Target, a transmembrane 9 superfamily member from Pentapetalae: MREPQMCNIMCRVILDKKIAKEIKRKIDDDYRVNMILDNLPLVVPVRRMDQESSFLYQHGYLVGLKGIYAGSKDEKYFINNHLAFTVKYHKDLQTDSARIVGFEVKPFSVKHEYEGTWNDKTRLTTCDPHAKRTVTNSESPQEVEDKKEIIFTYDVEFETVT

Starting antibody Fv: VH: QVQLVQSGAEVKKTGSSVKVSCKASGYLIVFMEIHWVRQAPGQALEWMGHFDPQIGDIKYNDKFKGRVTLTVDRSMSTAYMELSSLRSEDTAMYYCKTGGGELQYWGQGTMVTVSS VL: DIVMTQSPDSLAVSLGERATINCKSSQSLYSSFIKASKLTWYQQKPGQPPKLLIYWASSRASGVPDRFSGSGSGTDFTLTISSLQAEDVAVYYCQNDKTTPLTFGQGTKVEIK

Backbone model:
């Protein structure tokens, strides 16, 4: 049986001015991050606006987004640092064999938080499987600026298709 | 401090349309999965659909049969719900809210009254 | 569509006594990903939007008093108010939070006996 994973920490990065500027440039260019699993491209499922029963799939996810806060003229840049993966598979009950038939993601921007000083055993308060807390609604997206700490996390869920 | 502020009450005739707005402040709307829920007087809550502006994901409750249109204007930090071909049974309080899970914010509600 | 059925439709309980509300879903709300059922409980007072009490069947939302608890898994769920207070007079709704459409139960009105 596939085992779902919640809130795995991939890495932690503290931005400098040069890297922050490069990330902002990629966001301005609508850069998409692509991945391949078992020859399947990573897609973001998007509901078709003119058909309620079907989806439009975009290849890769946007690395980030920009927007204007209320009361401010300046756009701010945010990175999608949490990825909720869904791996779809078909299981033949007669042969007990399985094959992967889909590789989907929903990206999120989240300013991760934790108590104390960072180390290899740090647990996030914003994404903690023991507290049954994952990134689903974020009050604080992760801004891209000099000296910002960015923690990258992901979830993996497995879904059968008949 | 996150807030969702909805447009004012509306009185409409059957066969017309209504467009309810939901302005987000204290947070970027592009990162909000905005849900729409209605409640007829004395009745249970009814989920109408949601819109995630980051990825363009829109889901509707099939019960409304294409009468509902959800949009987001990022520059105005505002989500909209439009309900067309209004009927008297569409008389209800309409709410916007953020998605499920631990942190949820609700708009104050917009009363829509439909009369013949 | 997942049908959410609450019982009872109304409930009268003396101050300080236990109130128990049941909710049944027509399909399992269990998520192996979060290892919990995606069942949400709301409290609604007249003229107000619903207020979140419990998410994922048993997790209490921030600021919700300890007297509120949720239990159950799969298809059978319970909201318990261990010691009813005057301010707990409201209508309570369960919601399927797993599969769209995100359907609600019909509501349970809780009153002071």

The site combined a largely hydrophobic patch around target Leu65 and Phe78, a strand bearing Arg47, the charged Lys106, and a loop from Ala131 to Pro141. Residues are numbered sequentially along each chain, not by an antibody scheme. All structures and outcomes here were computed, not measured, and real binding may differ.

## Step 1: heavy Y105F + light F33E

Owing to heavy Y105F + light F33E, the complex was predicted to weaken. Heavy Tyr105 had made no consistent contact, whereas light Phe33 had rested against target Pro4, Met6, Asp155 and Glu157. The variant could not be placed reliably. Glutamate may have been repelled by those acidic neighbours, though neither edit was tested alone.

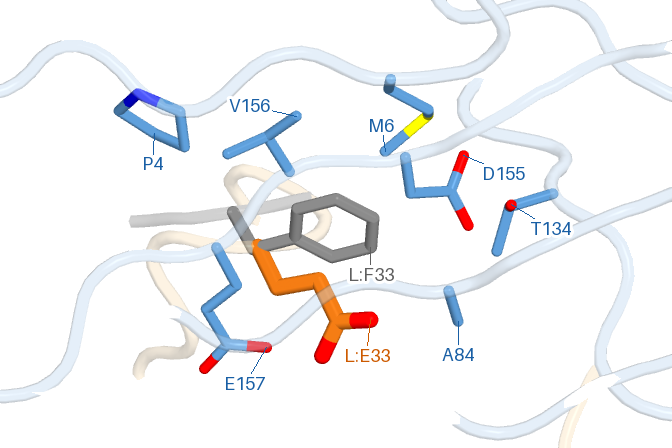
Light F33E overlaid on the earlier pose near target Met6, Asp155 and Glu157, with the old side chain gray, the new orange and target residues blue. These views use one predicted model apiece and draw its polar contacts as dashes; the discussion ignores those that don't recur across predictions.

## Step 2: heavy G56D

Heavy G56D, when placed in the current lead, left predicted binding about where it was and was not kept. The glycine had only grazed target Val46 and Arg47. The new pose was uncertain, so whether aspartate reached the arginine remained unknown.

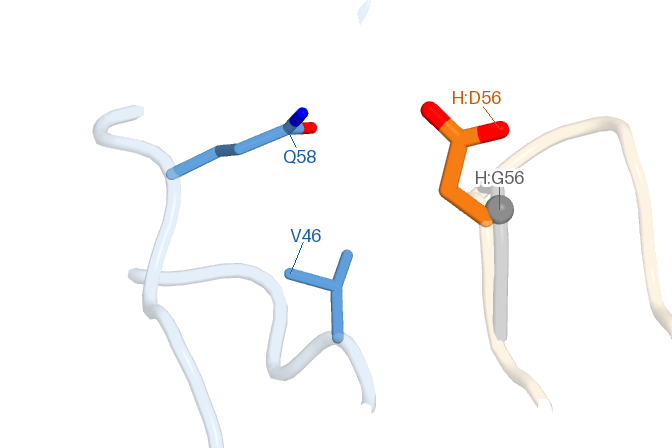
Heavy G56D beside target Val46 and Gln58.

## Step 3: heavy L28K

When heavy L28K was introduced, the computed verdict was impairment, and the starting design stayed. Heavy Leu28 had nestled against target Gly67, Ile68, Tyr69 and Phe78. No dependable pose emerged for lysine, whose charge probably suited this greasy patch poorly.

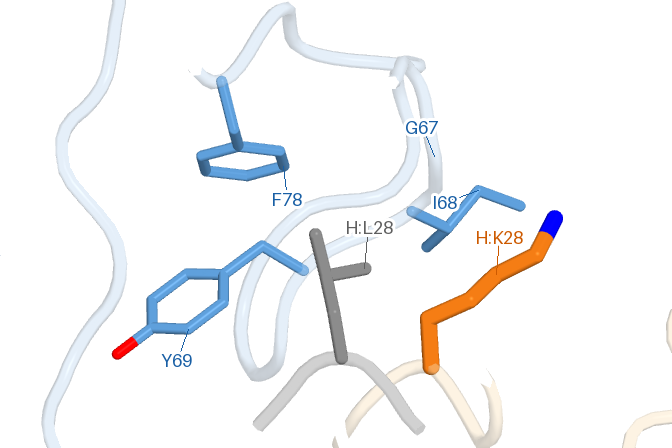
Heavy L28K among target Gly67, Ile68, Tyr69 and Phe78.

## Step 4: heavy K59A

Heavy K59A, applied to this antibody, yielded a far tighter predicted binder, which became the current lead. Lysine had merely brushed target Arg47. Alanine packed against it, and heavy Asp57 gained a hydrogen bond to its backbone. Removing a long, positive side chain plausibly let the arginine settle closer, outweighing some lost packing on target Leu65, Lys106 and Ser140.

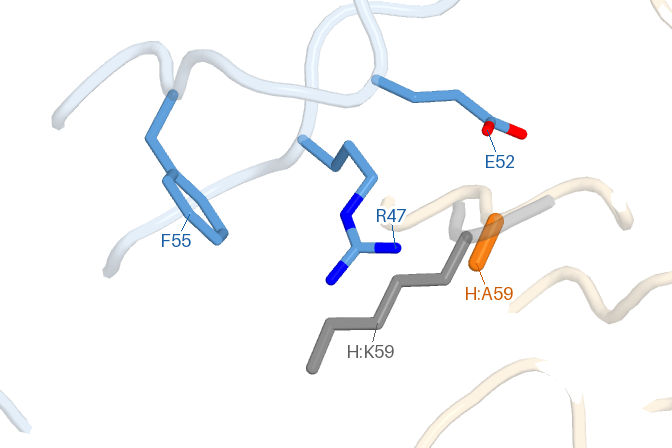
Heavy K59A with target Arg47, Glu52 and Phe55.

## Step 5: heavy I58W + A59Y

Benchmarked against the current lead, heavy I58W + A59Y ranked about equally for predicted binding and was set aside. Tryptophan extended isoleucine's contact with target Met49 to Arg47 and Arg48, while tyrosine lay against Arg47 as alanine had. There was apparently room for large rings, but no net reward.

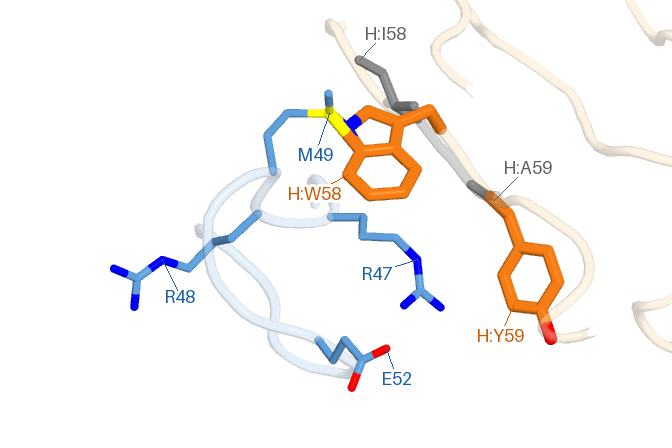
Heavy I58W + A59Y near target Arg47, Arg48 and Met49.

## Step 6: heavy Q54Y

The binder with heavy Q54Y was predicted to underperform the current lead by a wide margin. Heavy Gln54 had leaned on target Leu65 and hydrogen-bonded to Asn80. The variant had no trustworthy pose; a bulky, rigid ring probably could not reproduce the amide's fit.

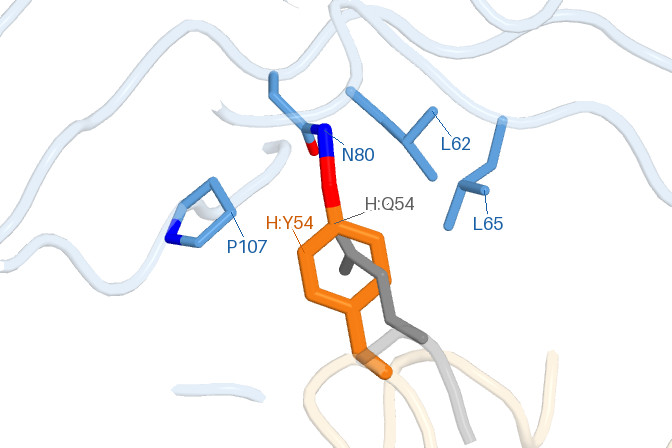
Heavy Q54Y with target Leu62, Leu65, Asn80 and Pro107.

## Step 7: heavy L28H + T98S

Owing to heavy L28H + T98S, the modelled complex weakened greatly. Heavy Thr98 had scarcely reached target Ser138, while heavy Leu28 had covered the patch around target Ile68 and Phe78. Losing that leucine to a more polar residue was the likelier cause, echoing step 3, but the edits came together and the pose was unresolved.

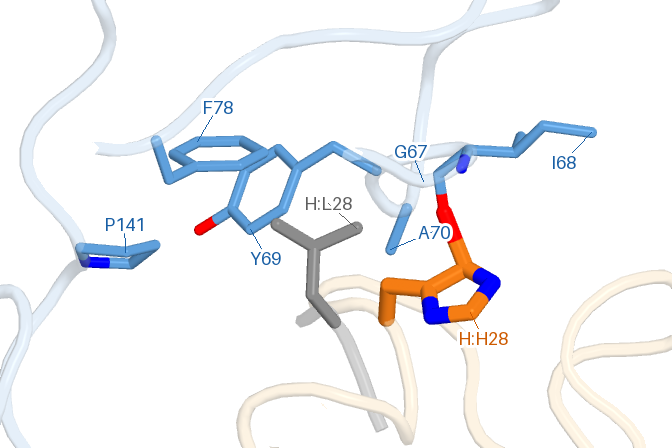
Heavy L28H near target Ile68, Tyr69 and Phe78.

## Step 8: heavy G100Y + light I34V

Placed in the current lead, heavy G100Y + light I34V left expected binding essentially unchanged and were not retained. Tyrosine skimmed target Asn137, where glycine had made no lasting contact. The shorter valine reduced isoleucine's packing on target Met6 to a faint touch, and heavy Tyr60 picked up target Met49. These small shifts may have cancelled.

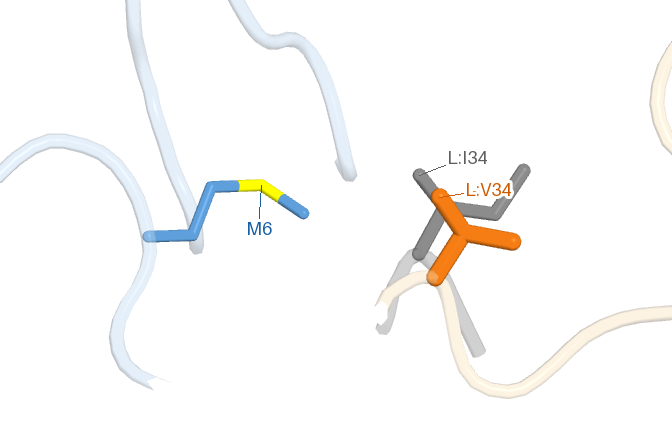
Light I34V beside target Met6.

## Step 9: heavy Q54Y + I58A

With heavy Q54Y + I58A introduced, the predicted verdict was severe impairment. The edits removed the glutamine bonded to target Asn80 and the isoleucine resting on target Met49, and no reliable pose remained. Q54Y alone had already cost heavily, so alanine's effect could not be judged.

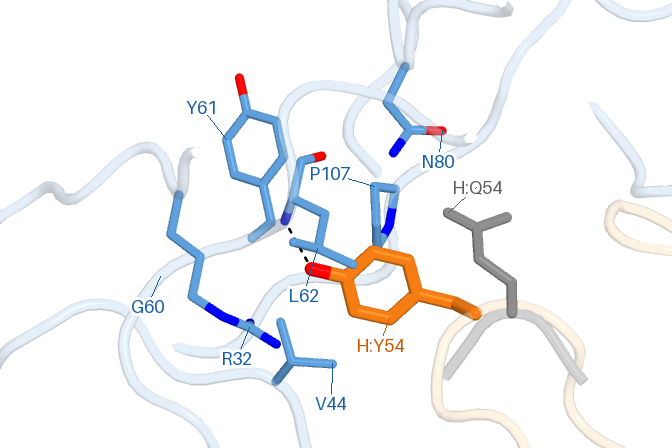
Heavy Q54Y near target Val44, Leu62, Asn80 and Pro107.

## Step 10: heavy Y27I + I58Q

Applying heavy Y27I + I58Q yielded a tighter predicted binder, which took over as the current lead. Heavy Tyr27 had packed against target Glu139 and Pro141 and bonded to the Glu139 backbone; isoleucine only grazed target Tyr69 and Glu139. Heavy Gln58 preserved the contact with target Met49.

Elsewhere, heavy Phe31, Met32 and Tyr105 gained packing on target Ser138 or Glu139, while heavy Leu103 lost its hold on Ser138. This mixed exchange did not clearly explain the gain.

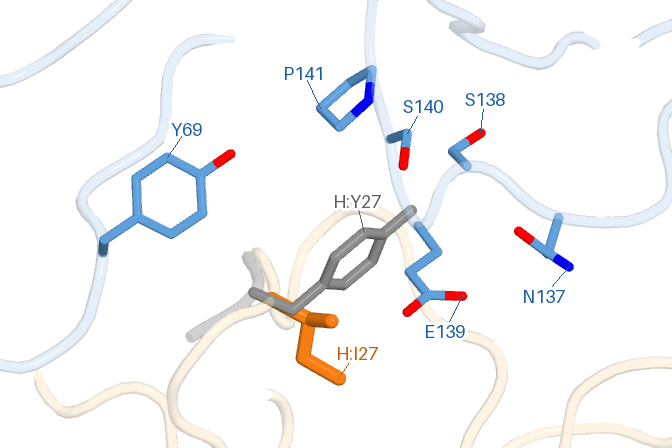
Heavy Y27I with target Tyr69 and the loop from Asn137 to Pro141.

## Step 11: heavy F31Y + Q54Y

Compared with the current lead, heavy F31Y + Q54Y ranked far lower for computed binding. Heavy Phe31 had sat among target Leu65, Phe78, Ser109, Ser138 and Pro141, and heavy Gln54 had still bonded to target Asn80. The variant's placement was doubtful. An added hydroxyl might have been awkward to bury, but Q54Y could have accounted for the drop by itself.

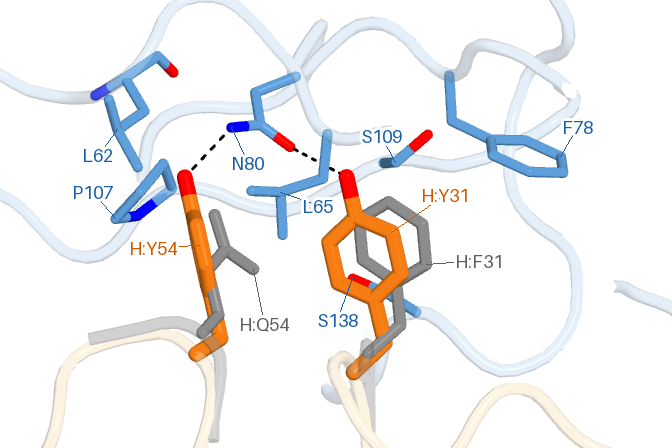
Heavy F31Y + Q54Y around target Leu65, Phe78 and Asn80.

## Step 12: heavy I27H + Q58H

The binder with heavy I27H + Q58H was predicted to outbind the current lead, and replaced it. Where isoleucine had hardly touched, heavy His27 packed against target Glu139 and restored the hydrogen bond to its backbone. Heavy His58 kept glutamine's contact with target Met49 and added a backbone-to-backbone bond with target Arg47, which traded its packing on heavy Ala59 for a salt bridge with heavy Asp57. Better polar pairing at either site may have helped.

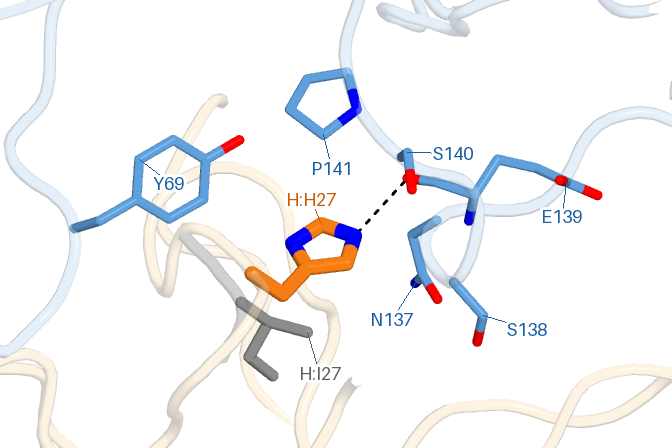
Heavy I27H near target Tyr69, Glu139 and Pro141.

## Step 13: heavy D52Y + light Y55L

With heavy D52Y + light Y55L, the modelled complex stayed about as strong, and the current lead stood. Heavy Asp52 had by then only brushed target Lys106; tyrosine packed against target Lys106 and Phe108 and bonded to the Pro107 backbone. Light Leu55 gave up faint contacts with target Ala131 and Lys132. Losses elsewhere, including the bond from heavy His27 to target Glu139, perhaps offset the gains.

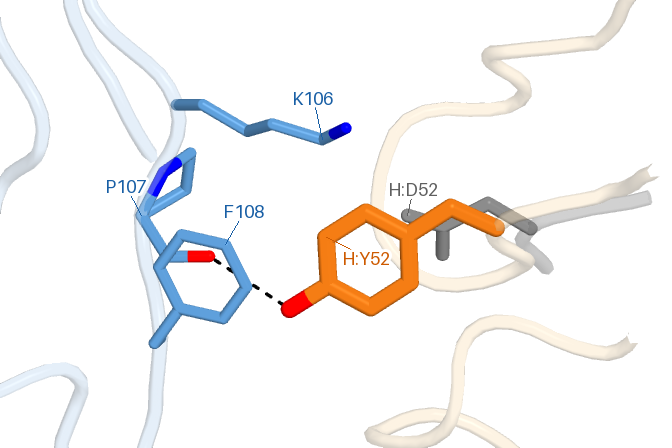
Heavy D52Y with target Lys106, Pro107 and Phe108.

## Step 14: heavy G26L + E33H

Heavy G26L + E33H, when placed in the current lead, shifted predicted binding sharply for the worse. Heavy Gly26 had just reached target Tyr69, whereas heavy Glu33 had formed a salt bridge with target Lys106 and packed against Asn137. Neither replacement held a steady contact, and hydrogen bonds to target Arg47 and Ser138 also vanished. The lost charge pair was a likely cause, although replacing a flexible glycine could also have distorted the loop.

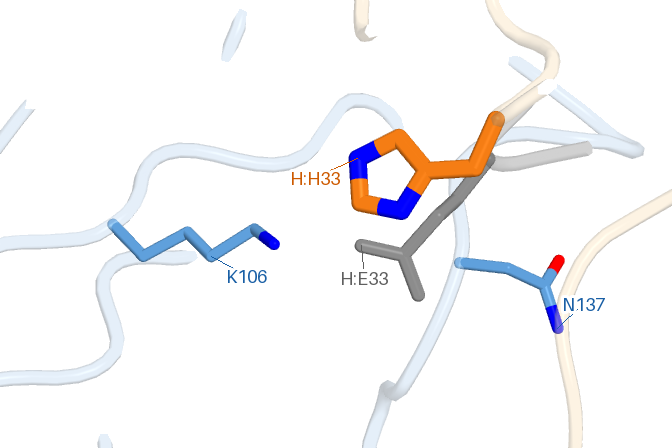
Heavy E33H beside target Lys106 and Asn137.

## The resulting design

The overall best came from step 12. It carried heavy Y27H + I58H + K59A relative to the start and ranked far above it for predicted binding.

Final sequence: VH: QVQLVQSGAEVKKTGSSVKVSCKASGHLIVFMEIHWVRQAPGQALEWMGHFDPQIGDHAYNDKFKGRVTLTVDRSMSTAYMELSSLRSEDTAMYYCKTGGGELQYWGQGTMVTVSS VL: DIVMTQSPDSLAVSLGERATINCKSSQSLYSSFIKASKLTWYQQKPGQPPKLLIYWASSRASGVPDRFSGSGSGTDFTLTISSLQAEDVAVYYCQNDKTTPLTFGQGTKVEIK

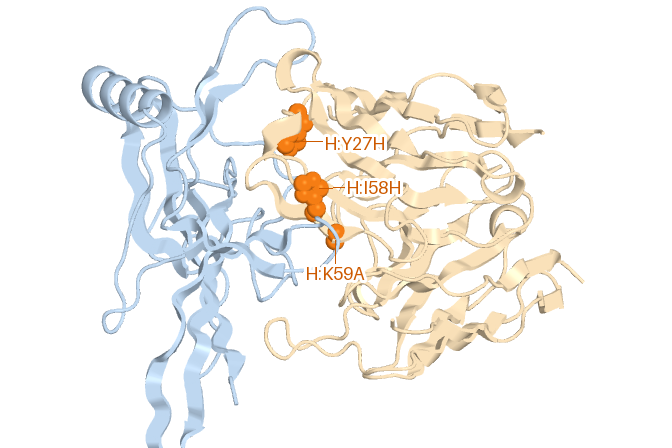
The whole final complex, with the target pale blue, the binder pale orange and side chains that differ from the start as orange spheres.

## What this target wanted

The predictions favored hydrophobic heavy Leu28 and Phe31 against the target's Phe78 patch, a glutamine at heavy 54 for target Asn80, and probably an acid at heavy 33 for target Lys106 and an aromatic ring at light 33. The clearest gain came from exchanging lysine for alanine at heavy 59, beside target Arg47, which heavy Asp57 then engaged. Histidines at heavy 27 and 58 were favored as a pair.

The predictions disfavored lysine at heavy 28 and tyrosine at heavy 54, and, within paired edits, histidine at heavy 28 or 33 and glutamate at light 33. Variants adding large aromatic rings at heavy 52, 58, 59 or 100 made new or equivalent contacts without improving predicted binding.